Our target was the bacterial mercuric resistance operon regulatory protein.

Target sequence: MAGLTIGKVAEAAGVNIDTLRYYERRGLIPKPARTHSNYRVYSPETISRVRFVKRAQALGFSLEQIRGLLELRTAQGARCEDVRRRAEEKIRELDAKIQALERMKEALQSLVRACAGSGPVIDCPIIESLDSPTSEGTSWTKNDH

Starting minibinder sequence: SAREALYAETVRQRQAIKQFIAQLHAFLASGQLSPGEERTVRQLIRSEQRNAAEKLALIQFLEENRAQGDPDTDDDNWRR

Folding the sequences together gives this model.
């Protein structure tokens, strides 16, 4: 008998038992066989599949996207180009997030450059910019020298 | 517990995503973006909304099992 308990799979794959149940519910791992006492029994191959899902999640793939990757991995006629295209789409999503965060960072950097770092908070250009919800806030540009 | 830790972390992650979406909406409203950049930010918002929905789905799964008890605790008892 080569079956594994849910606890042994979770430990070997480095995931919470509840995560395994969730992956099963989402169709990311096959439904396990059952003992005649109705306990789940998993194959050792399930460990590698769970690790694959965990690693892909860490790169930001959704569970639906991961299901698609798993299907490609086992499909006859699937090509590496198909996997590459999905990875390139993820990269574009990450690039958009990075750009948005960089723009927010730049806005804060401009406020910091306008601040001497001394004096009372009531005169702080960072506070003034945040207190002004509209056009008054835009007066704190780099040109206030 | 491990379940409680997973739940708390997933809630935290969802809250962070929701805050980011709110920031992106504020950025769209700021008038600082070109039309091309606005399209990119709107696509990002949709992607982040999907990420938040996935976190919510896991949160709901964990709440469902907590309210109903743990149906898989018997896994450790199958070897009698």
């Amino acid at each position: 008998m080569a079956g594994l308990t849910i606890g042994k799979v979770a430990e070997a794959a480095g995931v919470n038992i509840d995560t395994l149940r969730y992956y099963e519910r989402r169709g990311l791992i096959p439904k396990p066989a059952r003992t005649h006492s109705n306990y789940r029994v998993y194959s050792p191959e399930t460990i590698s599949r769970v690790r694959f899902v965990k690693r892909a999640q860490a790169l930001g793939f959704s569970l639906e996207q991961i299901r698609g990757l798993l299907e490609l991995r086992t499909a006859q006629g699937a090509r590496c180009e198909d996997v590459r295209r999905r990875a390139e789409e993820k990269i574009r999503e990450l690039d958009a997030k990075i750009q948005a965060l960089e723009r927010m960072k730049e806005a804060l950097q401009s406020l910091v450059r306008a601040c001497a770092g001394s004096g009372p908070v009531i005169d702080c250009p960072i506070i003034e910019s945040l207190d002004s919800p509209t056009s008054e806030g835009t007066s704190w540009t780099k040109n206030d020298h | 517990s491990a379940r409680e830790a997973l739940y708390a972390e997933t809630v935290r992650q969802r809250q962070a995503i929701k805050q980011f979406i709110a920031q992106l909406h504020a950025f769209l409203a700021s008038g600082q973006l070109s039309p091309g950049e606005e399209r990119t930010v709107r696509q990002l918002i949709r992607s982040e909304q999907r990420n938040a929905a996935e976190k919510l789905a896991l949160i709901q799964f964990l709440e469902e099992n907590r309210a109903q008890g743990d149906p898989d605790t018997d896994d450790d008892n199958w070897r009698r």

Every structure and binding outcome here was predicted by computer, and none was measured.

## Candidate 1: R80M

We began with R80M, at the binder's last residue, where the arginine only grazed the target's Y39. Grafting this swap onto the starting design, our first reference, left its predicted grip unchanged. The methionine found no steady partner, suggesting that this tip contributed little, and R80 stayed.

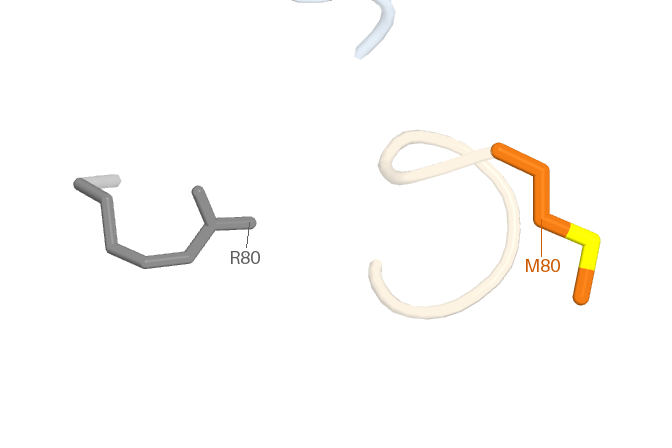
R80M, with the old binder laid onto the new pose, the old side chain gray and the new one orange; target residues, otherwise blue, are too distant to appear. Here and below, any dashes link polar atoms that lie close in one sampled model; the description keeps to bonds found in a majority of the models.

## Candidate 2: D72I and N77I

Next came two loop swaps, D72I and N77I. The binder's D72 lay against the target's I6 and formed salt bridges with R21 and R40, while N77 brushed Y39. The prediction placed the pair level with the reference, so neither was kept. The pose shifted, I72 had no steady contact, and I77 still brushed Y39. Those salt bridges were apparently dispensable.

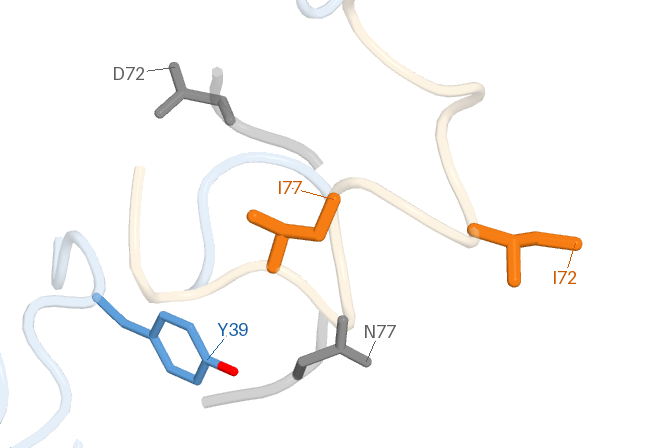
D72I and N77I near the target's Y39, with the old binder laid onto the new pose.

## Candidate 3: F20L and E48L

F20L changed a ring on the binder's first helix that rested on the target's K97 and L101. E48L changed a second-helix glutamate that just reached K97. This variant was expected to bind far less tightly than the reference and was dropped. It had no reliable pose from which to read contacts. Losing the broad aromatic surface may have hurt, but so may losing the charge near K97.

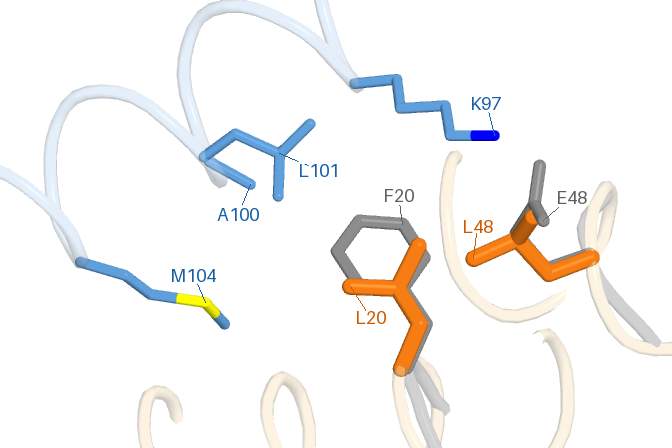
F20L and E48L laid onto the earlier design's pose, beside the target's K97, A100, L101 and M104.

## Candidate 4: E37W and E48R

E37W and E48R replaced two acids on the binder's second helix, the first salt-bridged to the target's R103, the second skimming K97. Together they loosened the predicted grip, and both were discarded. Again the binder could not be placed with confidence. Removing negative charge opposite two basic residues was a plausible cause, though neither swap could be blamed alone.

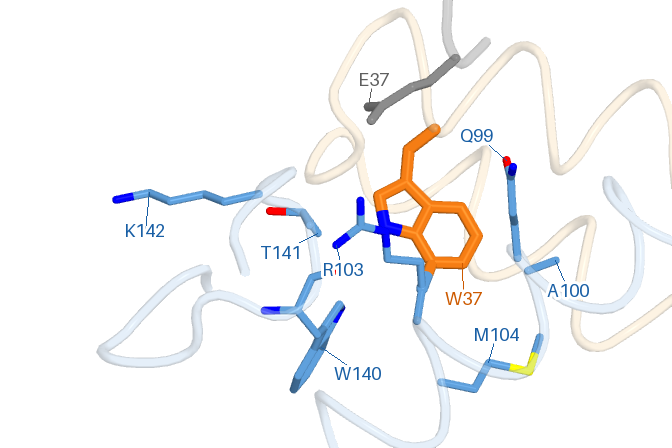
E37W, with target residues including Q99, A100, R103 and M104.

## Candidate 5: D70V

D70V replaced an aspartate in the binder's tail that hardly met the target's R21. The calculation put it far above the reference, and it became the new one. The valine nestled against R21, while the binder's P71 gained a backbone hydrogen bond to that arginine and its D74 settled against the target's G7. Remember that arginine has a hydrocarbon stem beneath its charge. Valine probably suited that surface and helped seat the surrounding loop.

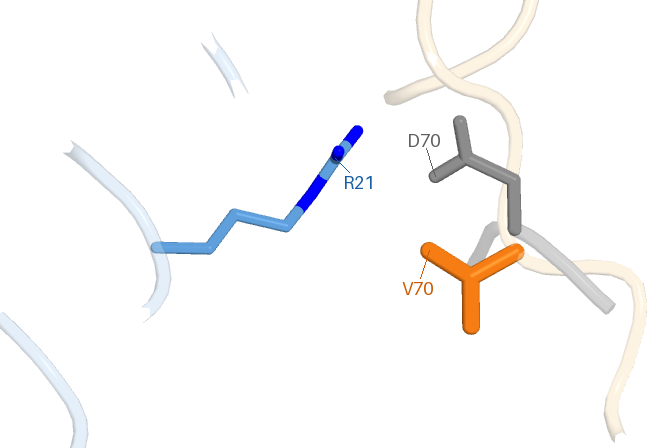
D70V beside the target's R21.

## Candidate 6: S30T and A57D

S30T and A57D came together. The binder's S30, on the first helix, had only glancing contact with the target's S139, as did A57, on the second, with Y22. The variant was expected to bind more tightly than the reference, and both swaps were carried forward. T30 merely grazed the target's T134. D57, however, lay against Y22, hydrogen-bonded to it, and formed salt bridges with R25 and R26. An acid facing that basic patch seemed the likelier explanation, but it was never tried alone.

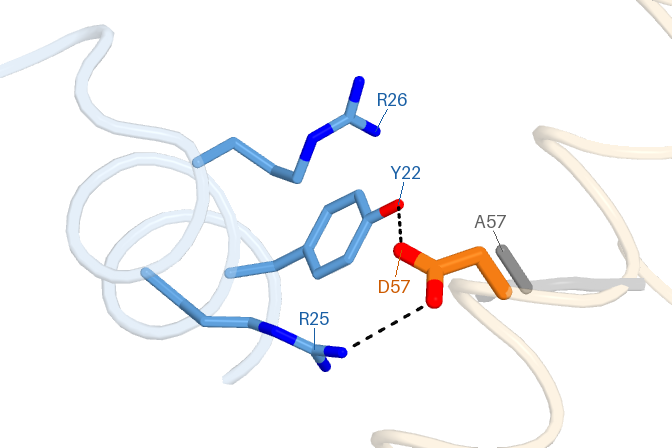
A57D with the target's Y22, R25 and R26.

## Candidate 7: E64T

E64T altered a second-helix glutamate that, in this reference, only skimmed the target's R25. The modelled grip stayed the same, and E64 remained. Threonine made no lasting contact, and the binder's Q32 left the target's W140. Neither contact seemed to carry much weight.

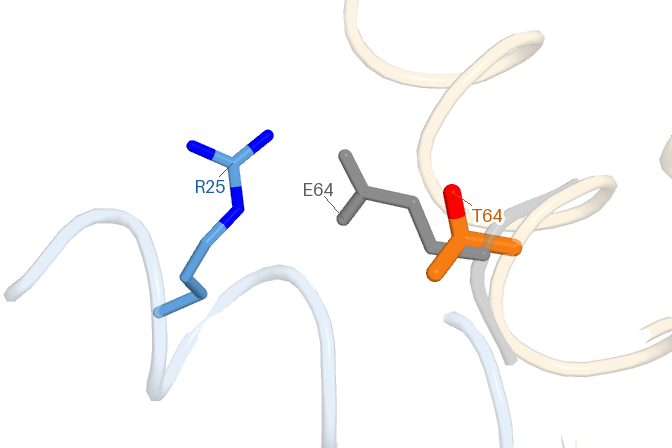
E64T near the target's R25.

## Candidate 8: N77D

N77D put a charge on a binder loop residue that now had no steady partner. The prediction ranked it alongside the reference, which stood. Yet D77 met the target's I6 and formed salt bridges with R21 and R40, while the binder's Q32 lost W140. So new salt bridges did not guarantee a gain, and the contacts alone did not explain the tie.

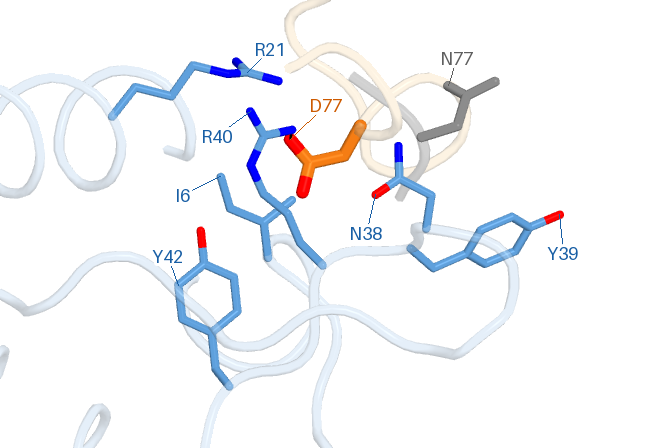
N77D among target residues including I6, R21, Y39 and R40.

## Candidate 9: L58F and N77D

N77D returned at that unengaged position, joined by L58F, where the binder's second helix leaned on the target's Y22. This variant was expected to bind about as well as the reference and was set aside. F58 reached the target's T19 as well as Y22, while D77 only brushed Y39. Leucine perhaps already supplied enough hydrophobic surface.

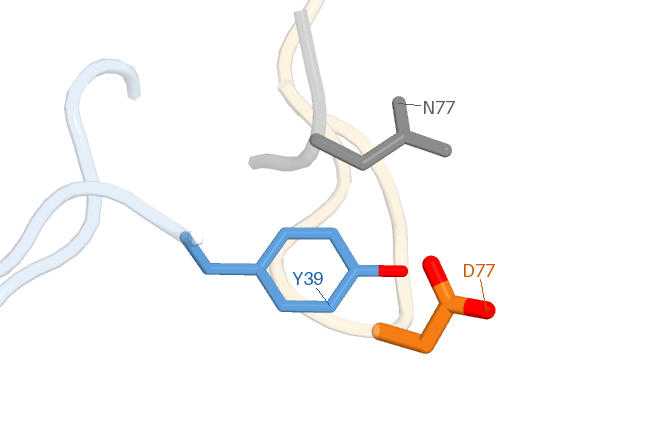
N77D near the target's Y39, with the old binder laid onto the new pose.

## Candidate 10: Q32K and W78F

Q32K and W78F changed two binder loops. Q32 rested on the target's W140 and T141, and W78 had a backbone hydrogen bond with R40. Adding both left the predicted grip as it was, so neither stayed. K32 scarcely reached T141, and F78 made its backbone bond with the target's R34 instead. These loop contacts appeared able to rearrange at little cost.

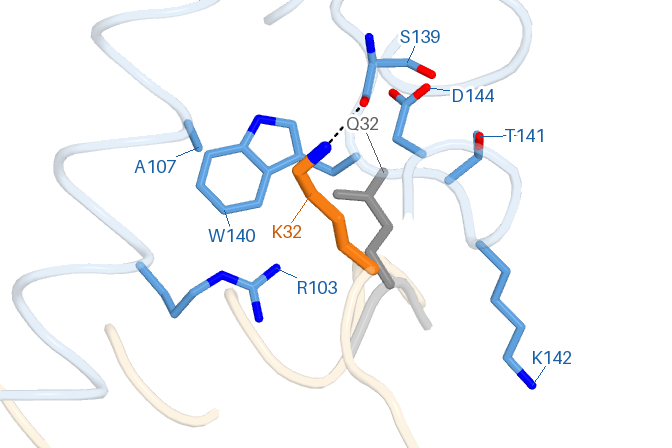
Q32K, with target residues including R103, W140 and T141.

## Candidate 11: L6M

L6M replaced a leucine early in the binder's first helix, against the target's N16. It was computed to be level with the reference, and leucine was retained. Methionine kept N16 and also reached T19, so either flexible or branched hydrophobic chains seemed to serve.

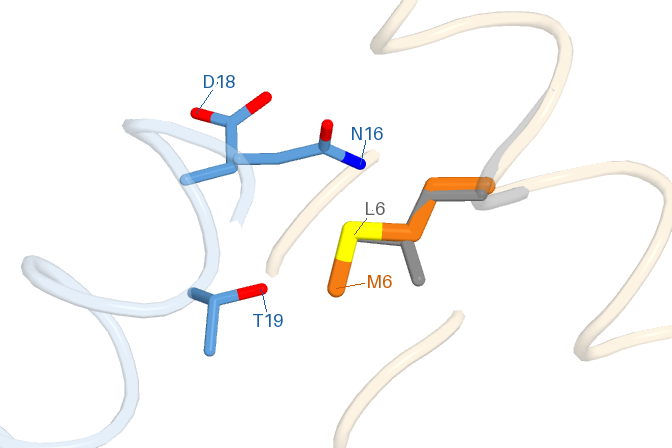
L6M with the target's N16, D18 and T19.

## Candidate 12: N77R

N77R brought a positive charge to the binder's still unpartnered position 77. The variant was expected to match the reference and was not adopted. The arginine lay against the target's Y39. With hydrophobic, acidic and basic replacements all appearing in ties, this position looked permissive.

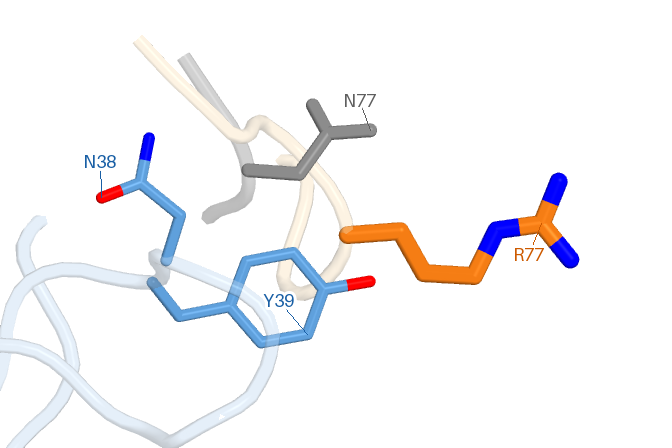
N77R beside the target's N38 and Y39.

## Candidate 13: R3E

R3E reversed a charge on the binder's first helix. R3 pressed against the target's D18 in a salt bridge, but also sat near the positive R21. Grafting this swap onto the reference greatly loosened its predicted grip, and it was rejected. E3 now put negative charge beside D18, and the binder's D57 lost its bridge to R25. Turning attraction to D18 into repulsion was the likely cause.

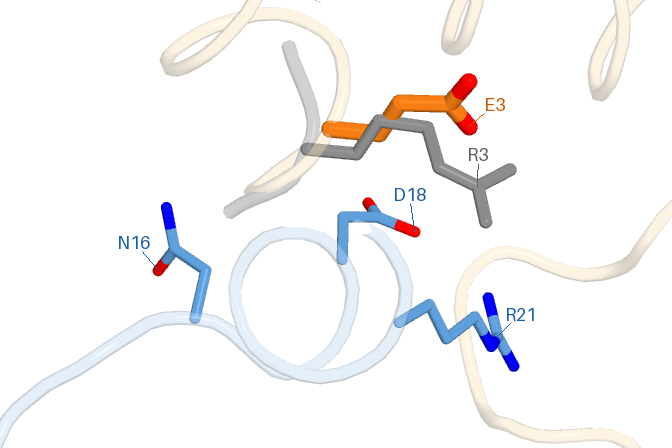
R3E with the target's N16, D18 and R21.

## Candidate 14: F27L

F27L trimmed a ring on the binder's first helix that sat against the target's R103 and M104. The prediction placed it above the reference, and it took over that role. Leucine kept both contacts and added A100, while the binder's Q23 came to rest on M104. The smaller hydrophobic side chain probably let the helices fit more snugly.

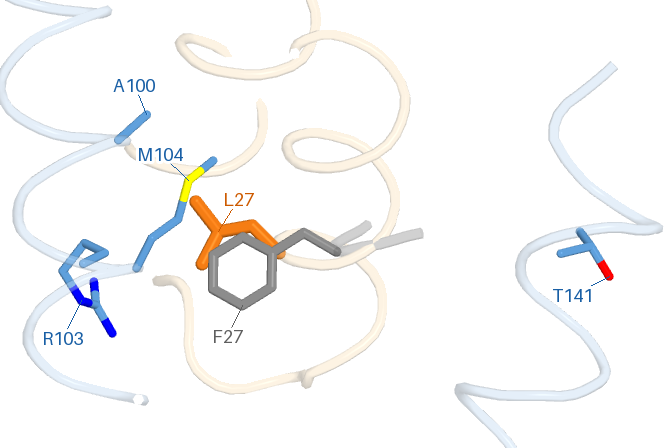
F27L with the target's A100, R103, M104 and T141.

## Candidate 15: V70E

V70E put an acid where the binder's valine lay against the target's R21. This variant was expected to bind far less tightly than the reference, so valine stayed. Despite its opposite charge, glutamate found no steady contact. The binder's D74 also lost its packing and hydrogen bond with G7, and W78 its backbone bond with R40. Both acids had now fared far worse than valine, suggesting that nonpolar packing anchored this loop.

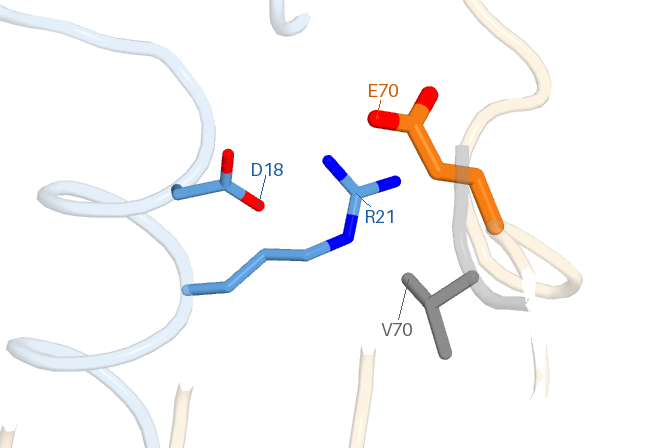
V70E near the target's D18 and R21.

## Candidate 16: L44P and R79E

L44P changed a second-helix leucine resting on the target's K97, and R79E a tail arginine that grazed N38. The pair left the modelled grip unchanged and was not kept. P44 touched A96 and K97, and E79 hydrogen-bonded to N38. The binder's Q43 gained contact with A96 and its R50 a salt bridge with E93, but L27 lost A100, and Q32 and L33 lost R103. Proline usually strains a helix, so gains and losses may have cancelled.

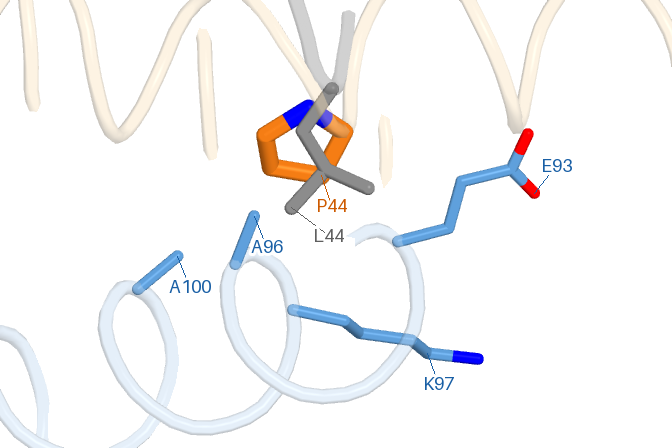
L44P with the target's E93, A96, K97 and A100.

## Candidate 17: T73M

T73M lengthened a binder loop residue that just reached the target's I17. The calculation put it level with the reference, which stood. Methionine made the same faint contact, apparently gaining nothing from its length, and the binder's W78 lost its backbone bond with R40.

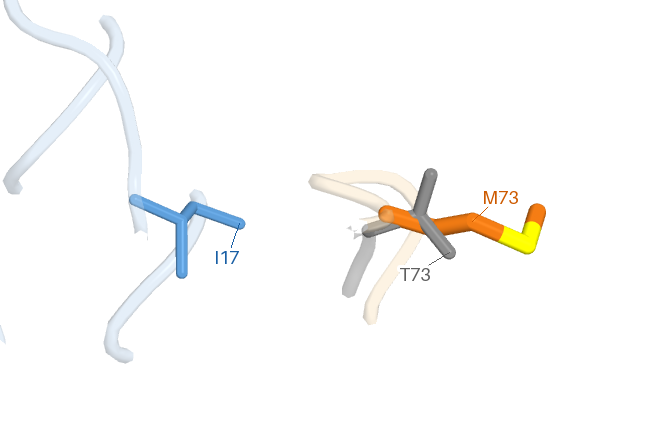
T73M beside the target's I17.

## What the predictions favored

The best design was candidate 14, carrying F27L, S30T, A57D and D70V. It was predicted to bind far better than the start, with a confidently modelled interface.

Final sequence: SAREALYAETVRQRQAIKQFIAQLHALLATGQLSPGEERTVRQLIRSEQRNAAEKLDLIQFLEENRAQGVPDTDDDNWRR

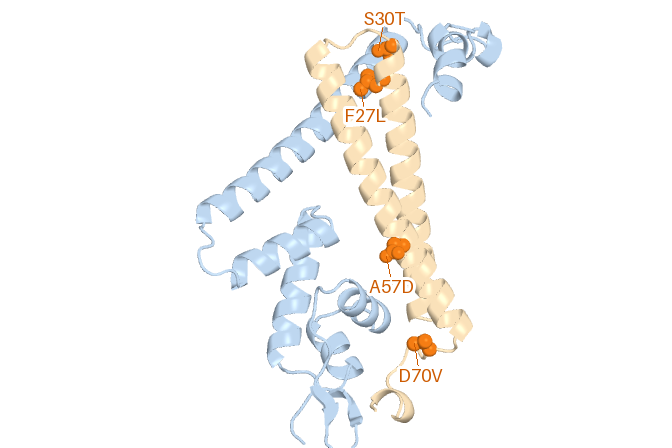
The final complex, with the target pale blue, the binder pale orange, and side chains that differ from the start as orange spheres.

So what did this target want? Along its helix from A96 to M104, the predictions favored a hydrophobic binder face of F20, L24, L27 and L44, with leucine preferred to phenylalanine at 27. The binder's acids E37 and E48 flanked that face, meeting the target's R103 and K97. Paired swaps that removed E48 along with F20 or E37 fared poorly.

Around the target's N16 to R26, they favored a positive side chain at binder position 3, facing D18, and a compact nonpolar one at 70, against R21. An acid at 57 appeared to suit Y22 and R25, though its gain came jointly with S30T. The binder's L58, F61 and L62 supplied hydrophobic packing nearby, while its E54 bridged to R26 and hydrogen-bonded to the target's backbone at L63 and E64.

The clearest things to avoid were acids at binder positions 3 and 70. Extra contacts at positions 6 and 77, even salt bridges at the latter, brought no predicted gain.